A proline sits in a loop of the calponin-homology (CH) domain of cortexillin-1 from Dictyostelium discoideum, beside a group of leucines. This surface is the target for a 79-residue minibinder that meets it with two helices.

Target sequence: KSSEEGLLLWCKNTTTGYDGVNITSFTKSFRDGLAFLALSHKFEPESFKFQEFEAMDPIARLNAAFDFAEKGLGVPKLLEAEEVMRGTTDERSLVLYTSLFFHAYR

Starting binder: MTNEERLKVVDAVRAELKKALKEYFHSKPSGKLTKEERKEFLYLLGILAGMSPENIPFFTDEEFEEGIKEVKEFIKSLQ

Backbone model:
Amino acid sequence: KSSEEGLLLWCKNTTTGYDGVNITSFTKSFRDGLAFLALSHKFEPESFKFQEFEAMDPIARLNAAFDFAEKGLGVPKLLEAEEVMRGTTDERSLVLYTSLFFHAYR
Amino acid sequence: MTNEERLKVVDAVRAELKKALKEYFHSKPSGKLTKEERKEFLYLLGILAGMSPENIPFFTDEEFEEGIKEVKEFIKSLQ
């Protein structure tokens, strides 16, 4: 069991109940923006309404999620929405960025 | 230093790095980090992530101190 597998499981469990979010891999499950949006929403649910972003395109969702994570959790904006949506962000970068959510909530 | 004490240091340094990055990001007129800045920040986070509970017992004192020093020197450079 790697720390990456544990972080992925944490992400899946943390986002349970968010429609359209089923986190099974770093390289595929974050591309449409809903997973990061759910992570941003889970620990400050009054900061925005998750359902308002479900109809948005993936770039808009990703940028919103990055903004909310920065404002609410102090997670720096380290990823580019276009690269994440296209699937060109390397897995290590996705793991490291995602780990900031985990550490913010510890 | 015990392994528990090392892990507390790692957690504290990660928190300092995150705070310093947030302050640095907000100081930029563009509101965006450059590609090189993002890579550097991710690299430093990777150093701290490598100091995980499963890996920390295998660090020598020198390896641990050098990694922490590298991150702390970067934090200082942002201020």
């Amino acid at each position: 069991k790697s720390s990456e597998e544990g972080l992925l499981l944490w992400c899946k469990n943390t986002t349970t109940g968010y429609d359209g979010v089923n986190i099974t891999s770093f390289t595929k499950s974050f591309r449409d923006g809903l997973a990061f949006l759910a992570l941003s929403h889970k620990f400050e649910p009054e900061s925005f309404k998750f359902q308002e972003f479900e109809a948005m395109d993936p770039i808009a969702r990703l940028n919103a999620a990055f903004d909310f994570a920065e404002k609410g959790l102090g997670v720096p904006k380290l990823l580019e929405a276009e690269e994440v949506m296209r699937g060109t962000t390397d897995e290590r970068s996705l793991v490291l960025y995602t780990s900031l959510f985990f550490h913010a909530y510890r | 230093m015990t392994n528990e004490e090392r892990l507390k240091v790692v957690d504290a340094v990660r928190a300092e790095l995150k705070k310093a990055l947030k302050e640095y990001f907000h100081s930029k007129p563009s509101g965006k980090l450059t590609k090189e800045e993002r890579k550097e920040f991710l690299y430093l986070l990777g150093i701290l992530a490598g100091m995980s509970p499963e890996n920390i017992p295998f660090f020598t004192d020198e390896e641990f101190e050098e990694g922490i020093k590298e991150v702390k020197e970067f934090i200082k450079s942002l201020q």

Every statement about binding here comes from a prediction, and the structures too are computed, not measured. Each variant is made from the running best, initially the starting binder, and compared with it.

## Variant 1: L42K

Binder L42, in helix 2, rests against target L78, S93 and L96. What happens when lysine takes its place?

Result: Predicted affinity decreases, and the starting binder remains the running best. The variant has no reliable modelled position on the target. A likely cause is the cost of placing a charge between nonpolar leucines.

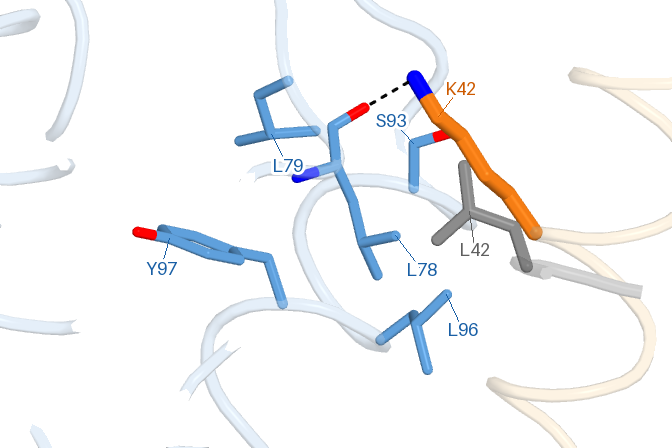
L42K near target L78, S93 and L96, with the old side chain gray, the new one orange and target residues blue. In every panel, a dashed line is a polar contact in that particular model; a bond that most other predictions lack is treated as absent in the text.

## Variant 2: R14N

In helix 1, binder R14 lies against target H103. How does asparagine compare?

Result: The substitution lowers predicted affinity and is dropped. The complex is too uncertain to show new contacts, but asparagine is probably too short to cover the histidine ring as arginine does.

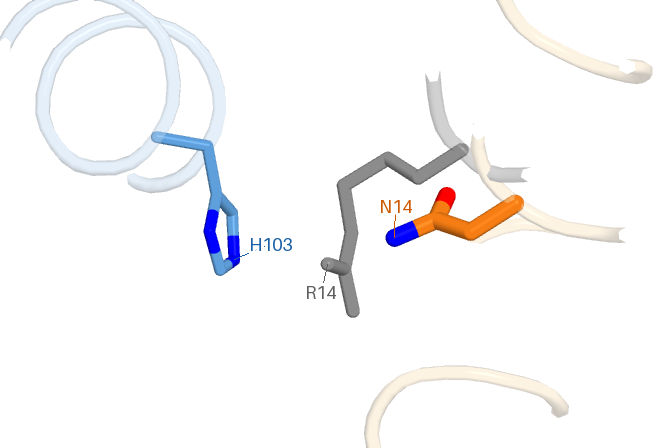
R14N beside target H103.

## Variant 3: L42A

Alanine offers only a methyl group where binder L42 meets target L78, S93 and L96. What is the effect?

Result: Predicted affinity decreases, with no dependable model of the complex, so L42 stays. Since lysine and alanine both fare worse, the position appears to need nonpolar character together with enough bulk to reach the target's leucines.

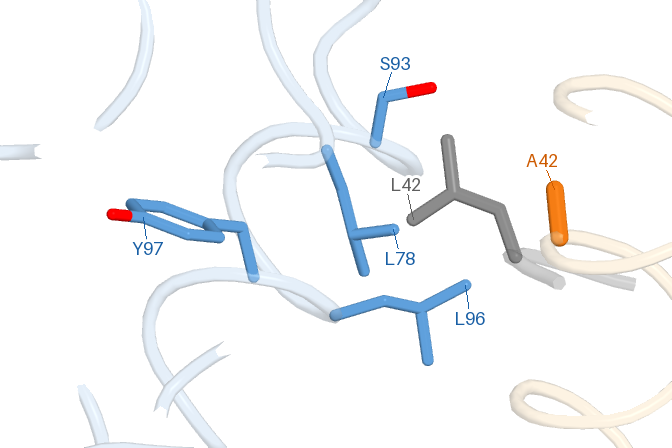
L42A laid onto the earlier design's pose, with target L78, S93, L96 and Y97.

## Variant 4: L21P

Binder L21, in helix 1, touches the target's loop proline, P76. What follows if L21 becomes a proline too?

Result: There is a decrease in predicted affinity, and L21 is retained. No trustworthy arrangement emerges. Proline lacks the backbone NH used in helical hydrogen bonding, so it may distort helix 1 as well as remove the leucine's contact.

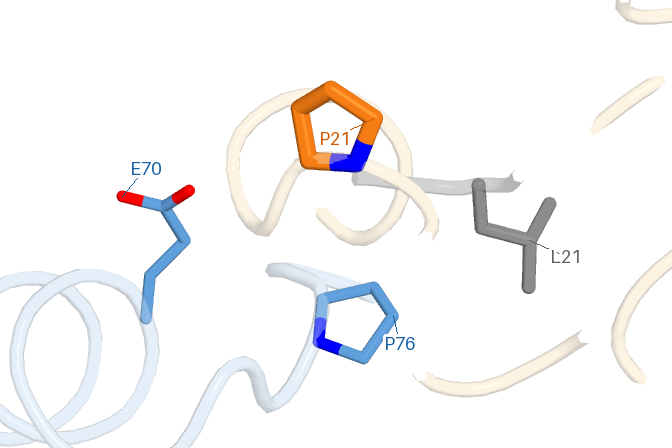
L21P laid onto the earlier design's pose, with target E70 and P76.

## Variant 5: A49L

Binder A49, in helix 2, only grazes target L96. How does leucine fare here?

Result: Predicted affinity decreases, leaving the running best as it is. The binder cannot be placed with confidence, so contacts do not explain the loss. Leucine's branched shape may fit this spot poorly.

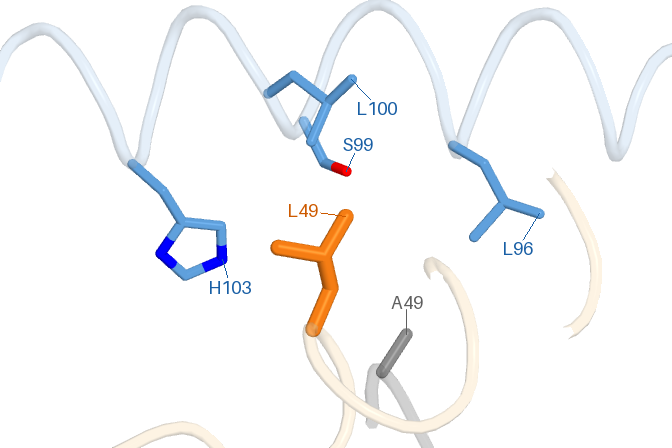
A49L with target L96, S99, L100 and H103.

## Variant 6: K18T

From helix 1, binder K18 hydrogen-bonds to the backbone of target L73 and leans on G74. What does threonine do in its place?

Result: Predicted affinity increases, and K18T is carried forward. T18 makes only light contact with target G74, P76 and L100. Removing a long, charged side chain from these largely nonpolar surroundings may be worth more than the lost hydrogen bond.

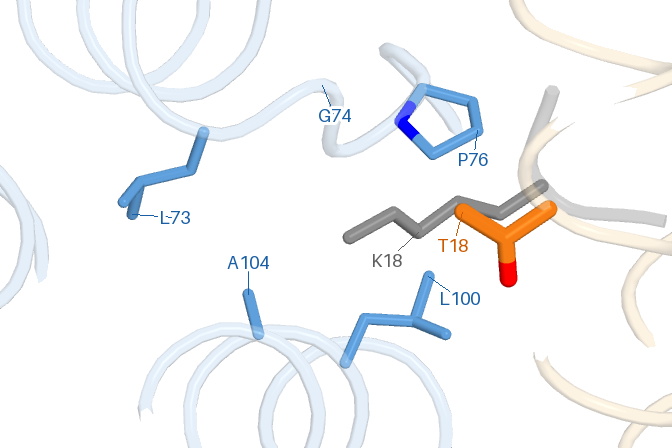
K18T with target L73, G74, P76 and L100.

## Variant 7: D11V

Binder D11, in helix 1, forms a salt bridge with target R106. How does a change to valine turn out?

Result: Valine decreases predicted affinity and is not kept. Its contacts cannot be read reliably. It has no charge to pair with arginine, and its branching near the backbone suits helices poorly, so either property could contribute.

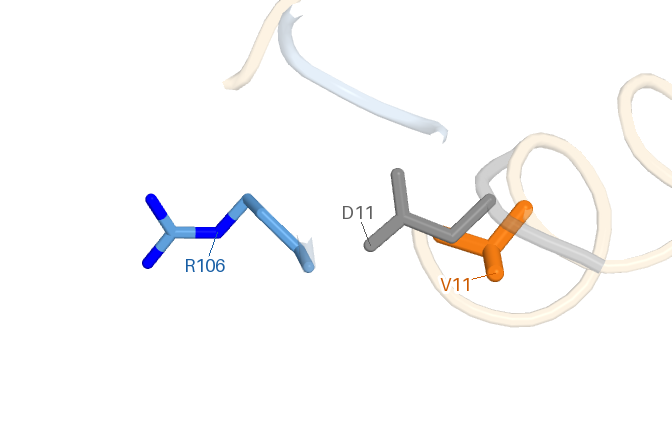
D11V beside target R106.

## Variant 8: A49F

Binder A49 still makes only glancing contact with target L96. What happens with phenylalanine?

Result: Predicted affinity increases, making this the running best. F49 lies against target S3, E4, V95, L96 and S99, spanning two helical segments. Leucine's earlier loss suggests that the flat ring's shape and reach matter beyond hydrophobicity, although leucine was tried without K18T.

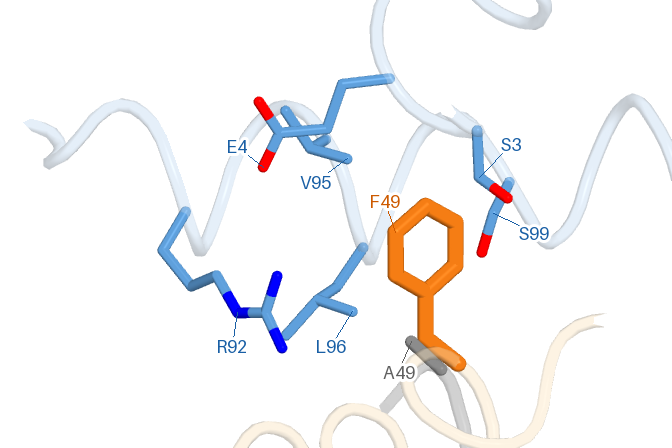
A49F with target S3, E4, V95, L96 and S99.

## Variant 9: S52L

Binder S52 sits in a loop after helix 2 and brushes target S3. What is the effect of leucine?

Result: The decrease in predicted affinity is large, and S52 stays. No credible complex is available to show why. The loop may need a small or polar residue to hold its shape, or leucine may crowd the target.

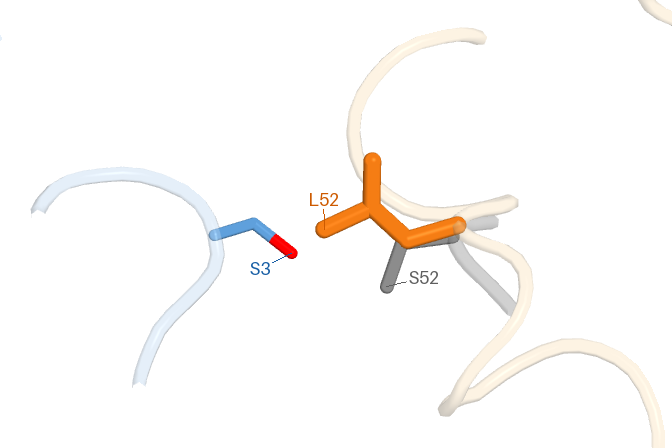
S52L beside target S3.

## Variant 10: F25S

In the running best, F25 of binder helix 1 just reaches target K77. How does serine compare?

Result: Serine increases predicted affinity and is adopted. S25 itself only skims target E70, but binder F41 gains contact with target L100, and binder L45 with target L96. Removing a bulky, little-used ring may let helix 2 settle closer.

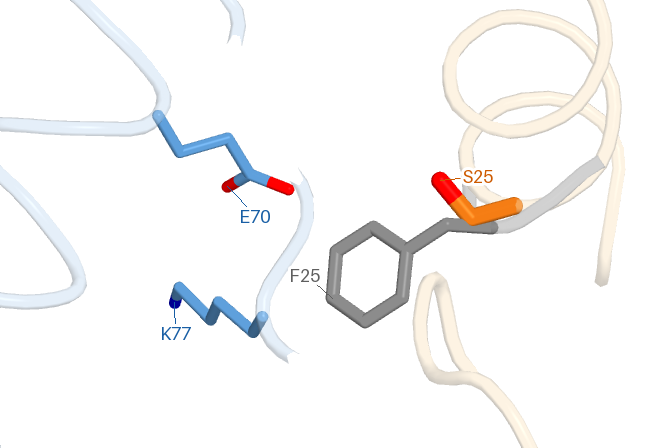
F25S with target E70 and K77.

## Variant 11: H26Q

Binder H26, in helix 1, has no consistent contact with the target at this stage. What comes of substituting glutamine?

Result: Predicted affinity is about the same, so H26 remains. Q26 finds no steady partner either, which may explain the tie. The contacts just gained by binder F41 and L45 disappear, a reason for caution in crediting them with the effect of F25S.

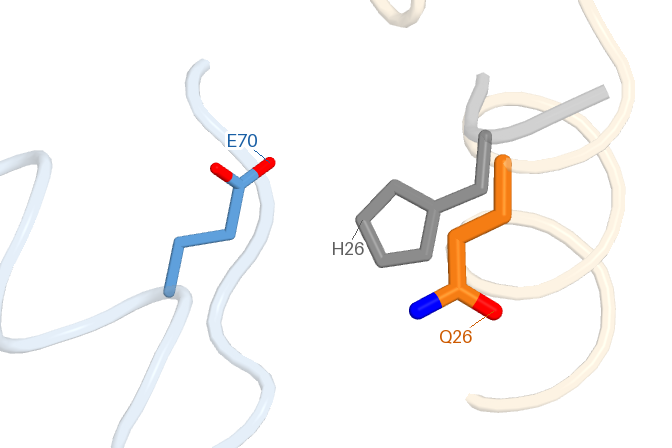
H26Q beside target E70.

## Variant 12: K22I

Binder K22, in helix 1, lies against target G74. What happens when it becomes isoleucine?

Result: Predicted affinity increases, and K22I joins the running best. I22 contacts target E70, G74 and P76. Binder R14 and T18 also gain packing against target L100, and binder H26 hydrogen-bonds to target E70. A compact nonpolar side chain probably suits the glycine and proline surface, helping to seat the whole helix.

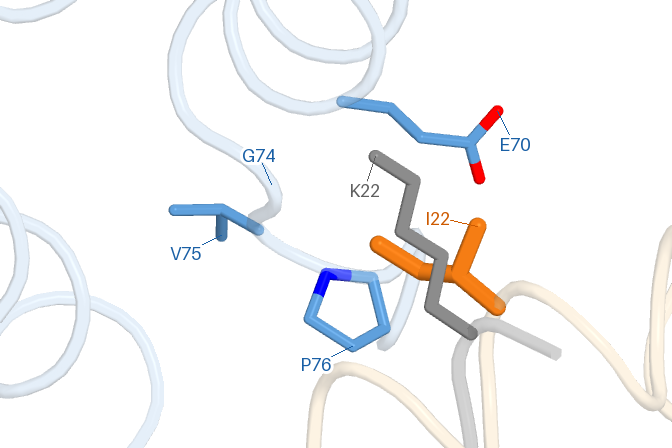
K22I with target E70, G74, V75 and P76.

## Variant 13: E54H

Binder loop residue E54 touches target S2 and hydrogen-bonds to the backbone of S3. How does histidine fare?

Result: Predicted affinity hardly moves, and E54 is kept. H54 has no persistent target contact, which suggests that the glutamate's interactions at this edge contribute little.

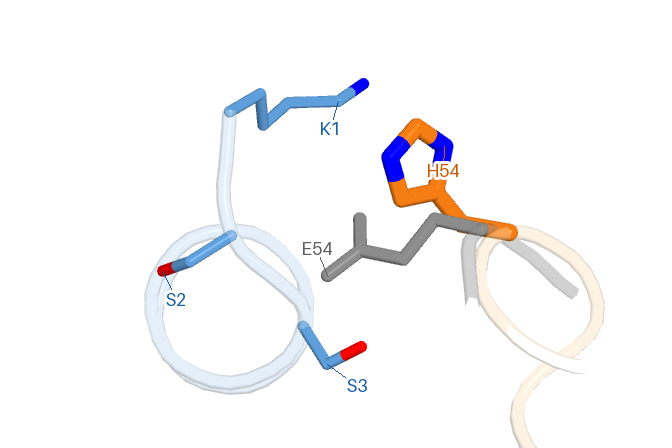
E54H with target K1, S2 and S3.

## Variant 14: F41V

Binder F41, in helix 2, presses against target P76, L78 and L100. What does valine do here?

Result: An increase in predicted affinity makes this the running best. V41 retains only the contact with target L78, and binder L42 loses its contact with target L96. These losses do not explain the gain; one possibility is that the ring crowds the interface.

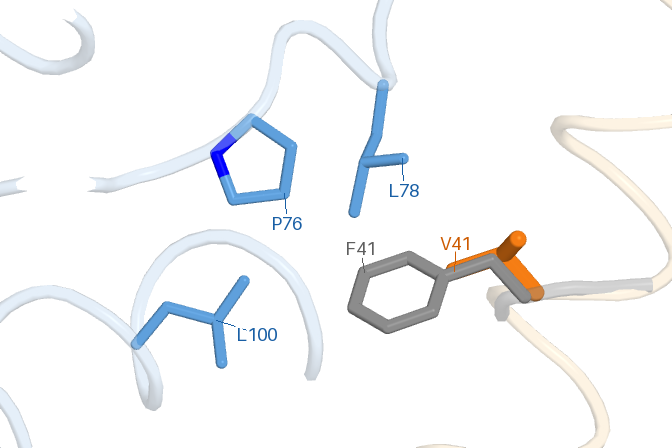
F41V with target P76, L78 and L100.

## Variant 15: T18Q

Binder T18 now rests on target P76 and L100. How does glutamine compare?

Result: Predicted affinity is essentially unchanged, and T18 stays. Q18 keeps both contacts and adds a hydrogen bond to the backbone of target G74, while a salt bridge between binder K35 and target E83 is lost. These changes may offset each other. Both neutral residues seem acceptable, consistent with charge being lysine's drawback here.

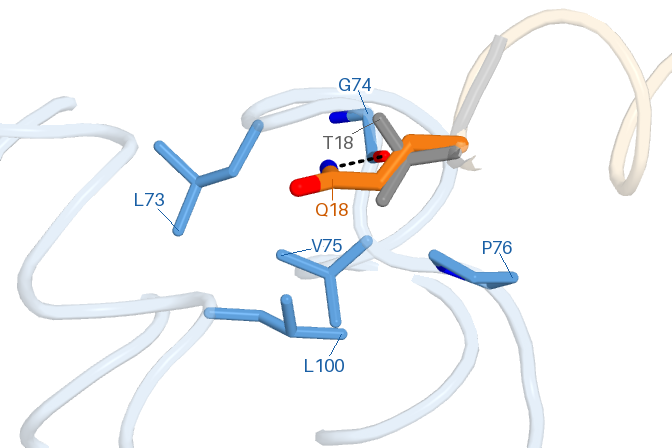
T18Q with target G74, P76 and L100.

## Variant 16: E54D

In the running best, binder E54 makes only faint contact with target S2 and S3. What follows from shortening it to aspartate?

Result: No clear change in predicted affinity appears, so the running best stands. D54 merely grazes target K1. Together with the histidine variant, this points to a tolerant position at the rim.

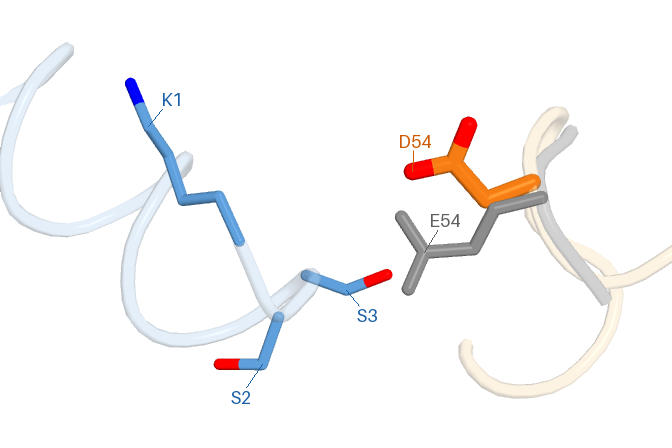
E54D with target K1, S2 and S3.

## Variant 17: D11Y

Binder D11 now just brushes target H103, without its earlier salt bridge. What is the effect of tyrosine?

Result: Predicted affinity stays about level, and D11 is retained. Y11 lies against target H103 and binder L45 regains contact with target L96, but the salt bridge from binder K35 to target E83 is lost. The contrast with valine may reflect tyrosine's longer reach, or the fact that D11 no longer has a salt bridge to give up.

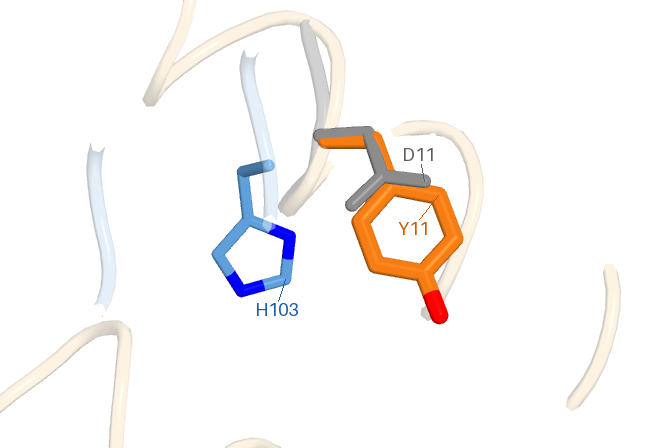
D11Y beside target H103.

## The overall best

The best design is variant 14, which carries K18T+K22I+F25S+F41V+A49F. Its predicted affinity is far higher than that of the starting binder, and its interface is modelled with confidence.

Final binder: MTNEERLKVVDAVRAELTKALIEYSHSKPSGKLTKEERKEVLYLLGILFGMSPENIPFFTDEEFEEGIKEVKEFIKSLQ

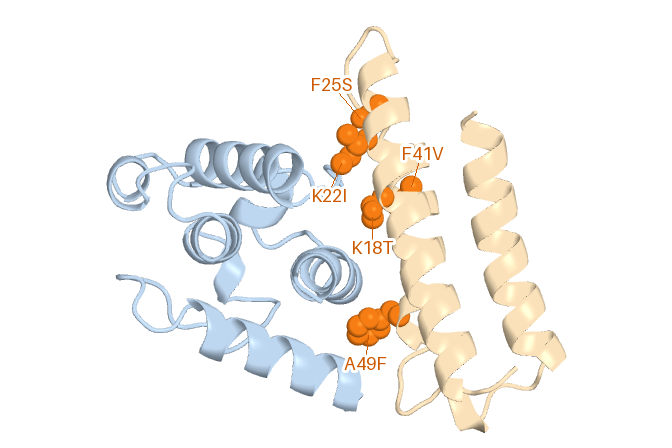
The final complex, with the target pale blue, the binder pale orange and the side chains of K18T+K22I+F25S+F41V+A49F as orange spheres.

## What this target wants

Along binder helix 1, the predictions favor uncharged side chains around target P76: threonine or glutamine at 18, leucine at 21 and isoleucine at 22. On one side, the long R14 reaches target L100 and hydrogen-bonds to H103. On the other, serine is preferred to phenylalanine at 25, and binder H26 hydrogen-bonds to target E70.

Along helix 2, they favor nonpolar residues sized to each spot. Binder V41 and L42 cover target L78, binder L45 meets target L100, and the ring of F49 spans the patch from target S3 and E4 to V95, L96 and S99. Binder K35 and R38 form salt bridges with target E83 and E80, respectively, although no substitution tests those two positions or L45.

The predictions argue against lysine at binder positions 18, 22 and 42, shortening R14 or L42, proline within helix 1, leucine at 49 and especially at 52, and valine at 11 when it displaces a salt bridge. Position 54 tolerates both replacements tried. More bulk and more contacts do not by themselves raise predicted affinity: phenylalanine is favored at 49, while smaller residues are favored over it at 25 and 41.